# A nanobody against a BrnT family toxin

A phenylalanine ends the chain of our target, a BrnT family toxin from a Poribacteria bacterium, and side chains from all three CDR loops of the starting nanobody gather around it.

Target sequence: MSVQWRFSWDPRKNQINIVKHHVSFSKAAKIFDGPRLEKEDTRRDYGEKRMLALGRSEGRILRVVYTRRSSSIRIISARKANTHERAEYIRRIQSF

Starting nanobody: QVQLQESGGGLVQPGGSLRLSCAASGFTISNYIMGWFRQAPGKEREFVAASSFGGRKTNYADSVKGRFTISTDNAKNTVYLQMNSLNSGDTAVYYCAATNVIDLDLYKPENYDYWGQGTQVTVSS

Backbone model:
Amino acid sequence: MSVQWRFSWDPRKNQINIVKHHVSFSKAAKIFDGPRLEKEDTRRDYGEKRMLALGRSEGRILRVVYTRRSSSIRIISARKANTHERAEYIRRIQSF
Amino acid sequence: QVQLQESGGGLVQPGGSLRLSCAASGFTISNYIMGWFRQAPGKEREFVAASSFGGRKTNYADSVKGRFTISTDNAKNTVYLQMNSLNSGDTAVYYCAATNVIDLDLYKPENYDYWGQGTQVTVSS
Repeated sequence: MSVQWRFSWDPRKNQINIVKHHVSFSKAAKIFDGPRLEKEDTRRDYGEKRMLALGRSEGRILRVVYTRRSSSIRIISARKANTHERAEYIRRIQSF
Repeated sequence: QVQLQESGGGLVQPGGSLRLSCAASGFTISNYIMGWFRQAPGKEREFVAASSFGGRKTNYADSVKGRFTISTDNAKNTVYLQMNSLNSGDTAVYYCAATNVIDLDLYKPENYDYWGQGTQVTVSS
């Protein structure tokens, strides 16, 4: 049997993210359907393991912060990748 | 829903061949790293082979290199493991696995998100 990802988020944070970054968490979730670069977010102690992911959603490369909970993914924030992040994603996909 | 279903296992004599299949549903294998792992009784699950993104790159454990070949049929959404020159050390349950996170250690089972239920391969005289 296989496990499928379920997504969750704080609806208030999603609304703030839409206003601030023009990216909804539902669109951010789509990056999990394709190739991603991931690393642990160690910028501070969050009390839980947070991940930084670069992935493609609807023709754009997004940077998504999330935490994994068993078989579910809780999205914390999302934005468009900057020029450096986009170039890194493309380079890593091409070499892999 | 994502599913991986292995098939093609069985009993084979030393020196024989088998071809394992892993049919995937719920995702497109060309967007994934597909791996084969095996587990012999009383042993840890070990890496056998991996194929990245529909066959762009392949990797093999040293113990199977030259004898086993991983391949894909993207139209059937199926990954294969051709096993030749089988010996008793190849007896194990074989598992298909998948991830779409790149830049991970392909040899580690914990880096794969999806797993099949396994198919038994037994090599005996």

All structures and binding outcomes here are computed, not measured. Numbering is sequential along each chain and follows no antibody scheme.

That phenylalanine is the target's F96. Nearby, the binder's CDR3 runs along target residues F32 to E38 and also reaches the target's V3, W5 and R68. Each variant mutates the reference, meaning the best binder so far, and is compared with it.

## The edges of the site

Adding Y114→E to the binder should leave binding about the same. In CDR3, the tyrosine rests against target V3 and hydrogen-bonds to W5, whereas glutamate only grazes target Q4. Binder D113 also loses target W5 and R68, and binder D103 loses target L37. The contacts do not explain why these losses cost so little. The starting design remains the reference.

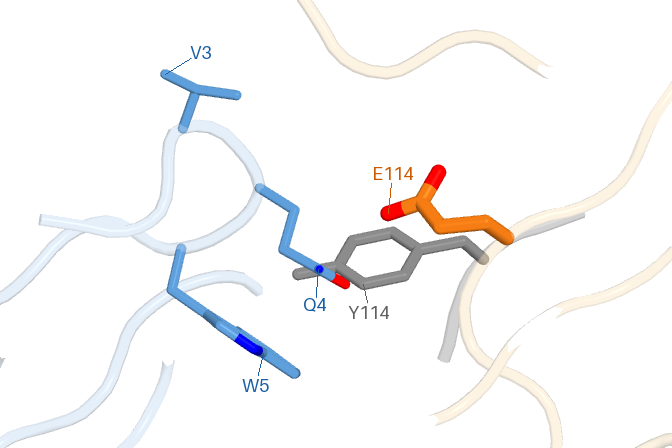
Y114→E near target V3, Q4 and W5, with the old side chain gray, the new one orange and target residues blue. Each close-up shows one of several predicted models, with close polar atoms joined by dashes; the discussion ignores those that don't recur across predictions.

Here I33→L/R56→S is examined, and predicted binding is diminished. In the reference, I33 of CDR1 lies against target F96, and R56 of CDR2 hydrogen-bonds to the backbone of target I93. The variant cannot be placed reliably on the target, and neither mutation can be singled out.

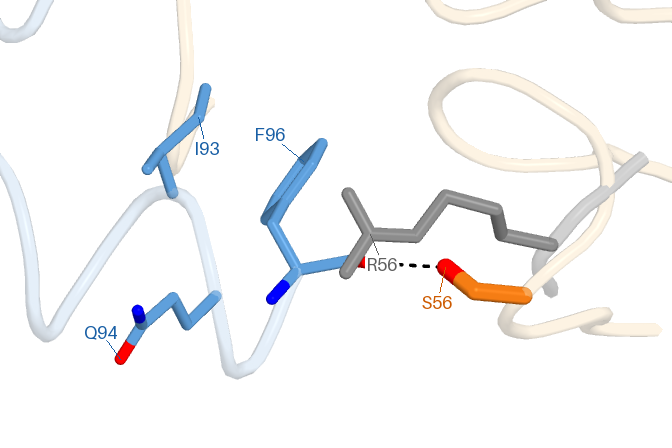
R56→S beside target I93, Q94 and F96.

## CDR3 along the target's loop and strand

The binder is changed by R56→V/N100→W, and a large impairment of binding is predicted. Binder N100 hydrogen-bonds to the backbone of target F32 and G34 and to R36, with which it also pairs backbone to backbone. Tryptophan probably cannot reproduce this compact polar network, while valine cannot supply arginine's side-chain hydrogen bond. No dependable pose emerges to check either idea.

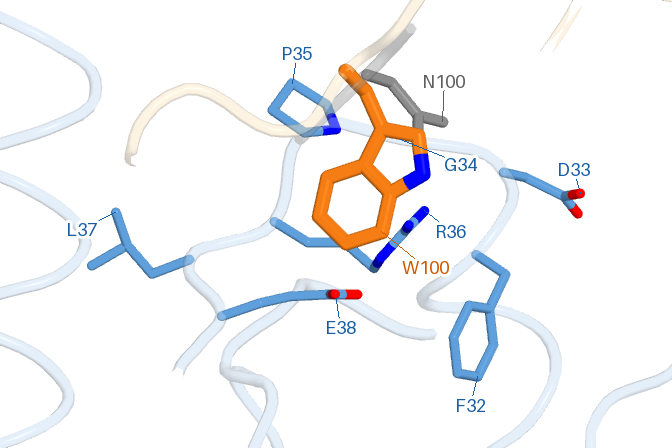
N100→W laid onto the earlier design's pose, along target F32 to E38.

There is reason to expect that N100→H/V101→R makes binding far weaker. Besides replacing the same asparagine, it puts a long, charged side chain where valine sits against target E38. The variant's placement is uncertain, so its new contacts are unknown.

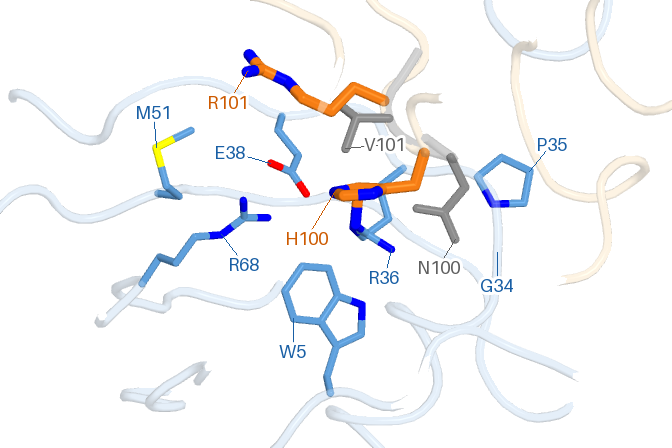
N100→H/V101→R with target G34, R36, E38 and R68.

With N31→I/R56→V/N100→E in place, the binder plausibly binds far worse. N31 of CDR1 only brushes target D33 and P35, so the hydrogen bonds of binder R56 and N100 seem the likelier losses. With combined mutations and no reliable pose, that remains an inference.

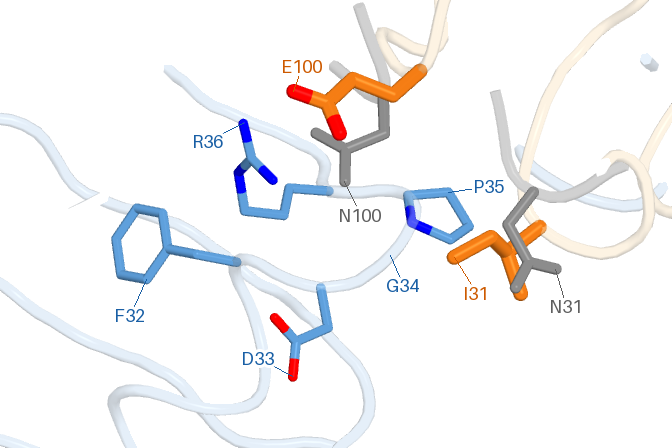
N100→E and N31→I beside target F32 to R36.

Adding V101→Q alone should make binding far weaker. The variant has no convincing pose, but it isolates the valine that meets target E38. A short, branched side chain favors an extended backbone, and may help its neighbors, binder N100 and I102, pair with the backbone of target R36.

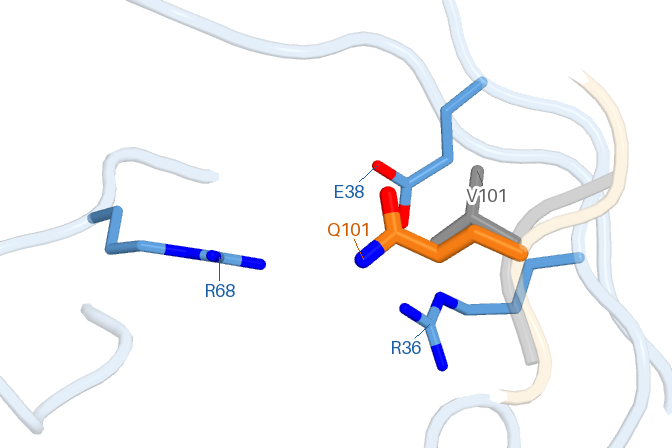
V101→Q among target R36, E38 and R68.

## Between the strand and the terminal phenylalanine

Here K57→R/D103→N/L106→P is examined, and predicted binding is enhanced. In CDR3, residue 103 keeps its contact with target L37 but trades a salt bridge to target R92 for a hydrogen bond to the E38 backbone. Binder K57 and L106 both touch target F96 beforehand; afterward, arginine skims target S95 and proline has no lasting contact. Binder I102 gains target P35 and loses R92, while binder V2 and R56 lose their contacts.

The new bond to the strand, or a loop stiffened by proline, may outweigh the losses, but the effects are not separated. All three mutations enter the reference.

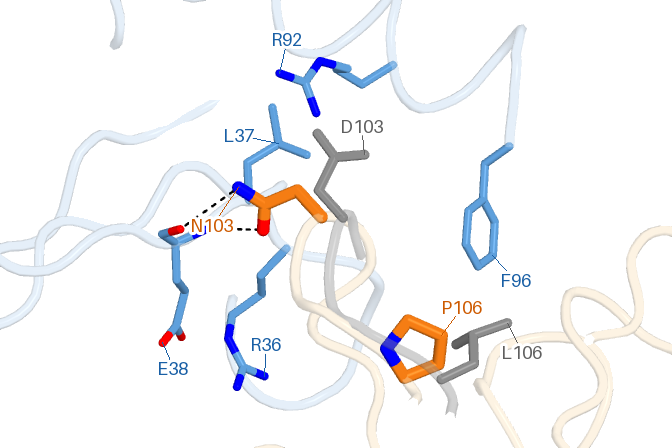
D103→N and L106→P with target L37, E38, R92 and F96.

The binder is changed by N31→L/F53→W/V101→R, and modelled binding is impaired. Binder residue 31 still only grazes target P35. In CDR2, tryptophan gives up phenylalanine's contact with P35, but stays against target F96 and hydrogen-bonds to its backbone. Binder R101 reaches target E38 while approaching the positive R36 and R68, a possible source of repulsion.

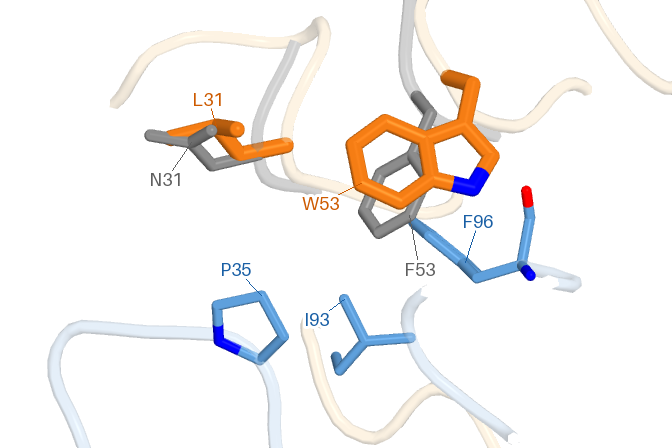
F53→W and N31→L near target P35, I93 and F96.

There is reason to expect that Y32→I/S52→D makes binding weaker. Residue 32 in CDR1 loses a faint contact with target D33, and residue 52 in CDR2 touches target F96 as either serine or aspartate. A negative charge may be poorly suited beside that nonpolar ring, though the contacts alone do not settle the cause.

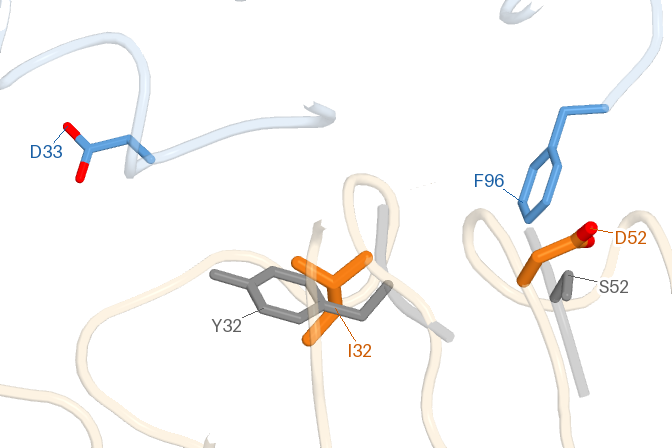
S52→D/Y32→I with target D33 and F96.

With V101→R alone in place, the binder plausibly binds worse. Target E38 might look like a natural partner for arginine, yet the model shows only the packing that valine already provides. The new charge also lands close to target R36 and R68. Since neutral glutamine fares badly too, repulsion probably adds to a problem of shape.

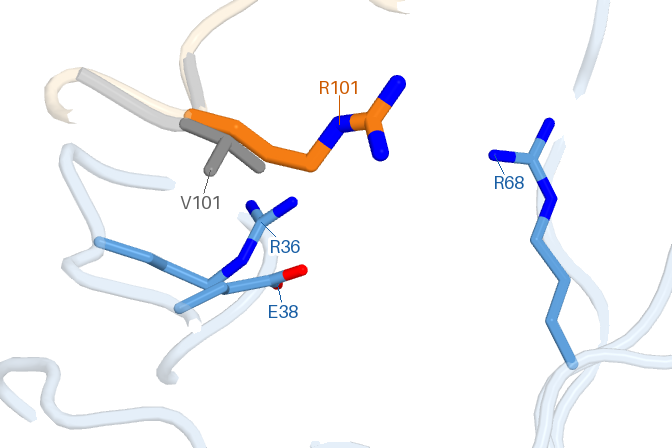
V101→R among target R36, E38 and R68.

Adding F53→M/L104→A should make binding tighter. Methionine keeps the contact with target F96 and lets go of P35, while alanine in CDR3 drops leucine's marginal touch on target E38. Binder I102 regains target R92. Less bulk may let the loops settle better, though neither mutation earns the credit alone. Both are carried forward.

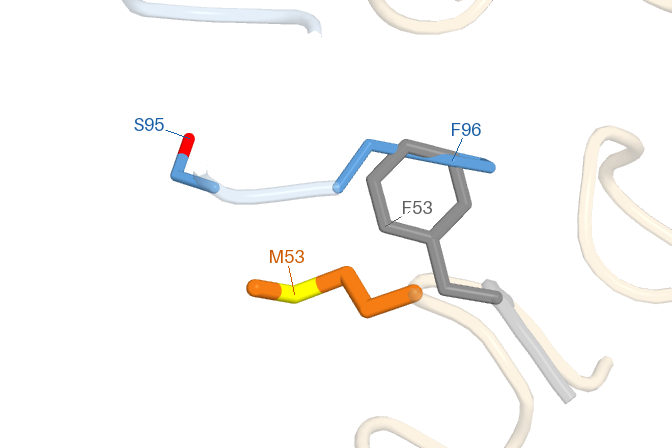
F53→M near target S95 and F96, with the old binder laid onto the new pose.

Here M53→G is examined, and computed binding is enhanced. Glycine hardly reaches target F96, but binder R56 now lies against that residue. Binder Q1, in the framework, gains target S2, while binder D113 loses a salt bridge to target R36. Removing a side chain may give CDR2 room or flexibility to fit around F96. This variant becomes the reference.

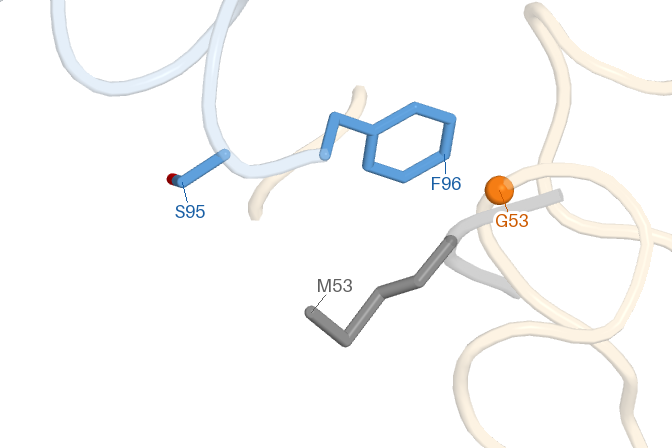
M53→G beside target S95 and F96.

The binder is changed by G53→F/V101→R, and a large impairment is predicted. Phenylalanine restores the packing against target F96 that glycine lacks, and arginine again meets target E38 close to R36 and R68. Both may contribute, since earlier variants favor a small residue at binder position 53 and valine at 101.

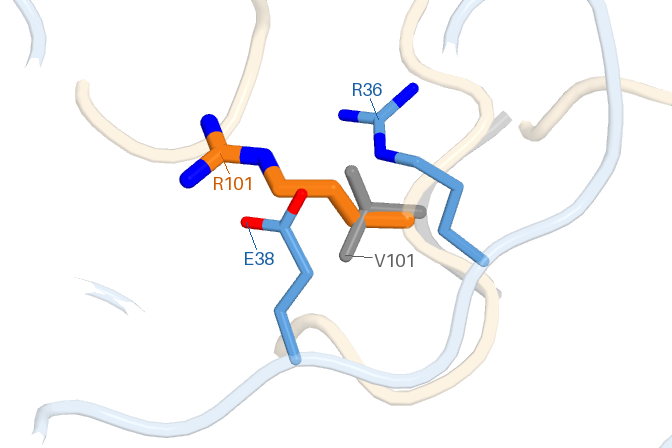
V101→R beside target R36 and E38.

## The CDR3 core and its flanks

There is reason to expect that N31→L/N100→K/I102→M makes binding far weaker. Binder residue 31 stays peripheral. Lysine keeps the backbone pairing with target R36, but exchanges asparagine's other hydrogen bonds for one to the backbone of target D33. Methionine retains isoleucine's contacts with target P35, L37, R92, I93 and F96, and adds packing against R36 and Y89. Broader contact is thus no guarantee of improvement, and the lost asparagine network may be the reason.

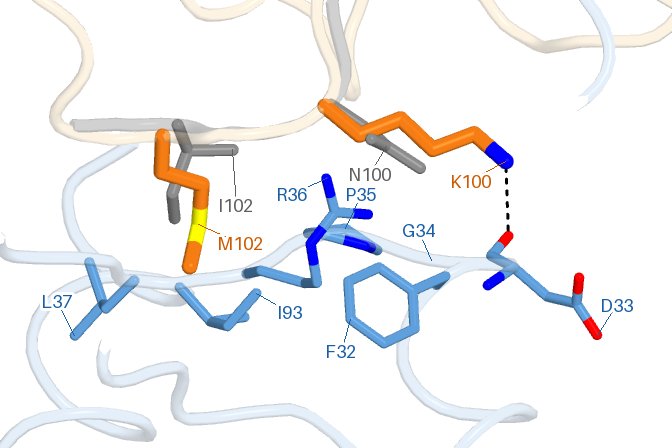
I102→M and N100→K with target F32 to L37 and I93.

With R57→S/V101→H/Y114→F in place, the binder plausibly binds far worse. Serine loses arginine's hydrogen bond to the backbone of target S95. Histidine still meets target E38, phenylalanine touches target W5 as well as V3, and binder I102 loses target R92. The result fits a preference for valine at 101 without isolating it.

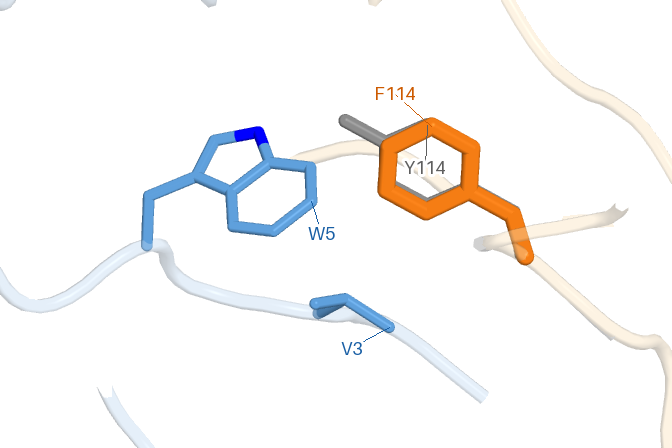
Y114→F beside target V3 and W5.

Adding R57→G/N103→R should make binding far weaker. The original side chains hydrogen-bond to the target backbone at S95 and E38, respectively. Arginine at 103 might also be repelled by target R92, the earlier aspartate's partner, but there is no trustworthy pose to confirm this.

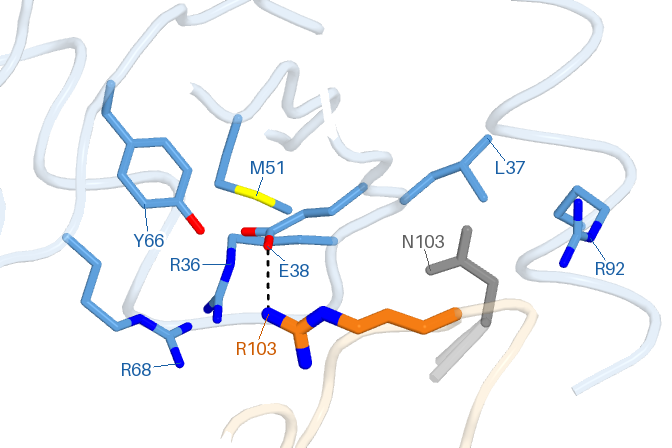
N103→R near target R36, L37, E38, R68 and R92.

Here Y32→W/R56→Y is examined, and predicted binding is diminished. Binder residue 32 remains marginal, brushing target F96 but no longer D33. In the reference, binder R56 both leans on F96 and hydrogen-bonds to its backbone. Tyrosine makes no persistent contact, which may account for the decline.

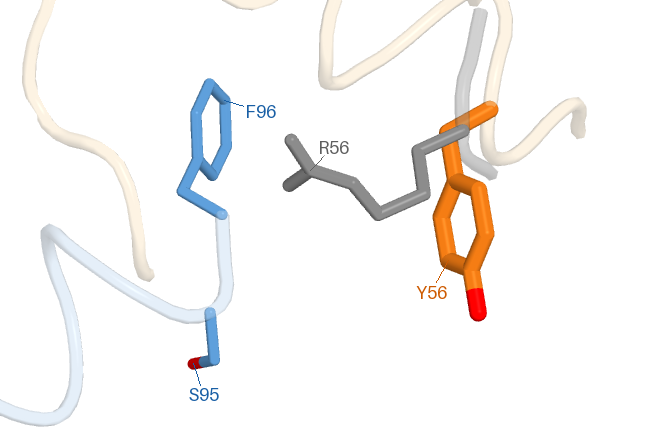
R56→Y beside target S95 and F96.

The binder is changed by R56→F/N103→Y/D113→W, and a large impairment is expected. Aromatic rings replace three polar side chains: R56 and N103 bond to the target backbone, while D113 in CDR3 touches target W5 and forms a salt bridge with R68. Losing these pairings could be costly, but the new arrangement cannot be modelled with confidence.

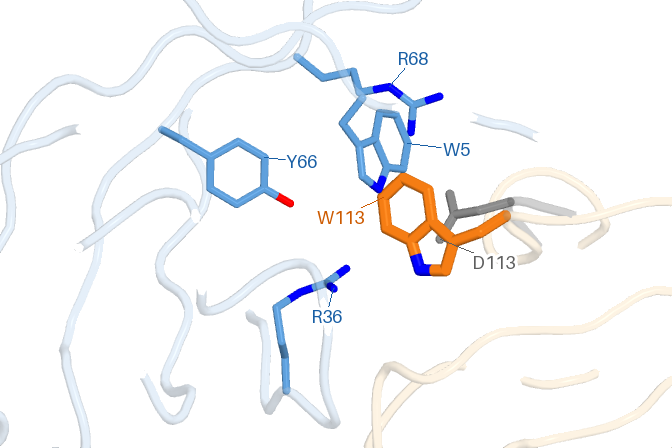
D113→W laid onto the earlier design's pose, near target W5, R36, Y66 and R68.

## The whole interface

The best design overall is the reference established by M53→G. It differs from the start by F53→G/K57→R/D103→N/L104→A/L106→P and is predicted to bind far better, with a confidently modelled interface.

Final sequence: QVQLQESGGGLVQPGGSLRLSCAASGFTISNYIMGWFRQAPGKEREFVAASSGGGRRTNYADSVKGRFTISTDNAKNTVYLQMNSLNSGDTAVYYCAATNVINADPYKPENYDYWGQGTQVTVSS

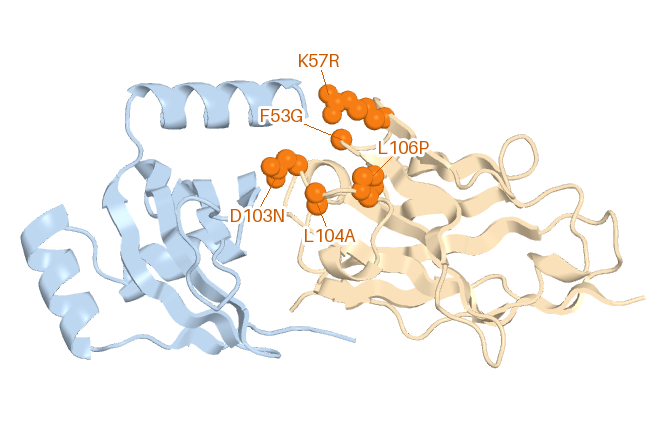
The final complex, with the target pale blue, the binder pale orange and side chains that differ from the start as orange spheres.

The predictions favor a CDR3 that hydrogen-bonds along the target backbone between F32 and E38. That means compact amides at binder positions 100 and 103, valine at 101, and a hydrophobic I102 spanning the target's P35, L37 and terminal residues. Support for V101 is the most direct, because the others change only in combination.

Around target F96, the models favor binder I33 and S52 for packing, glycine at 53, and arginines at 56 and 57 that reach the target backbone. Binder D113 and Y114 cover the target's W5, R68 and V3, although position 114 appears tolerant.

The predictions argue against longer side chains at binder position 101, including positive ones beside target R36 and R68. They also disfavor bulk at 53 and, less directly, replacing N100 or trading the binder's hydrogen bonds to the target backbone for large aromatic rings.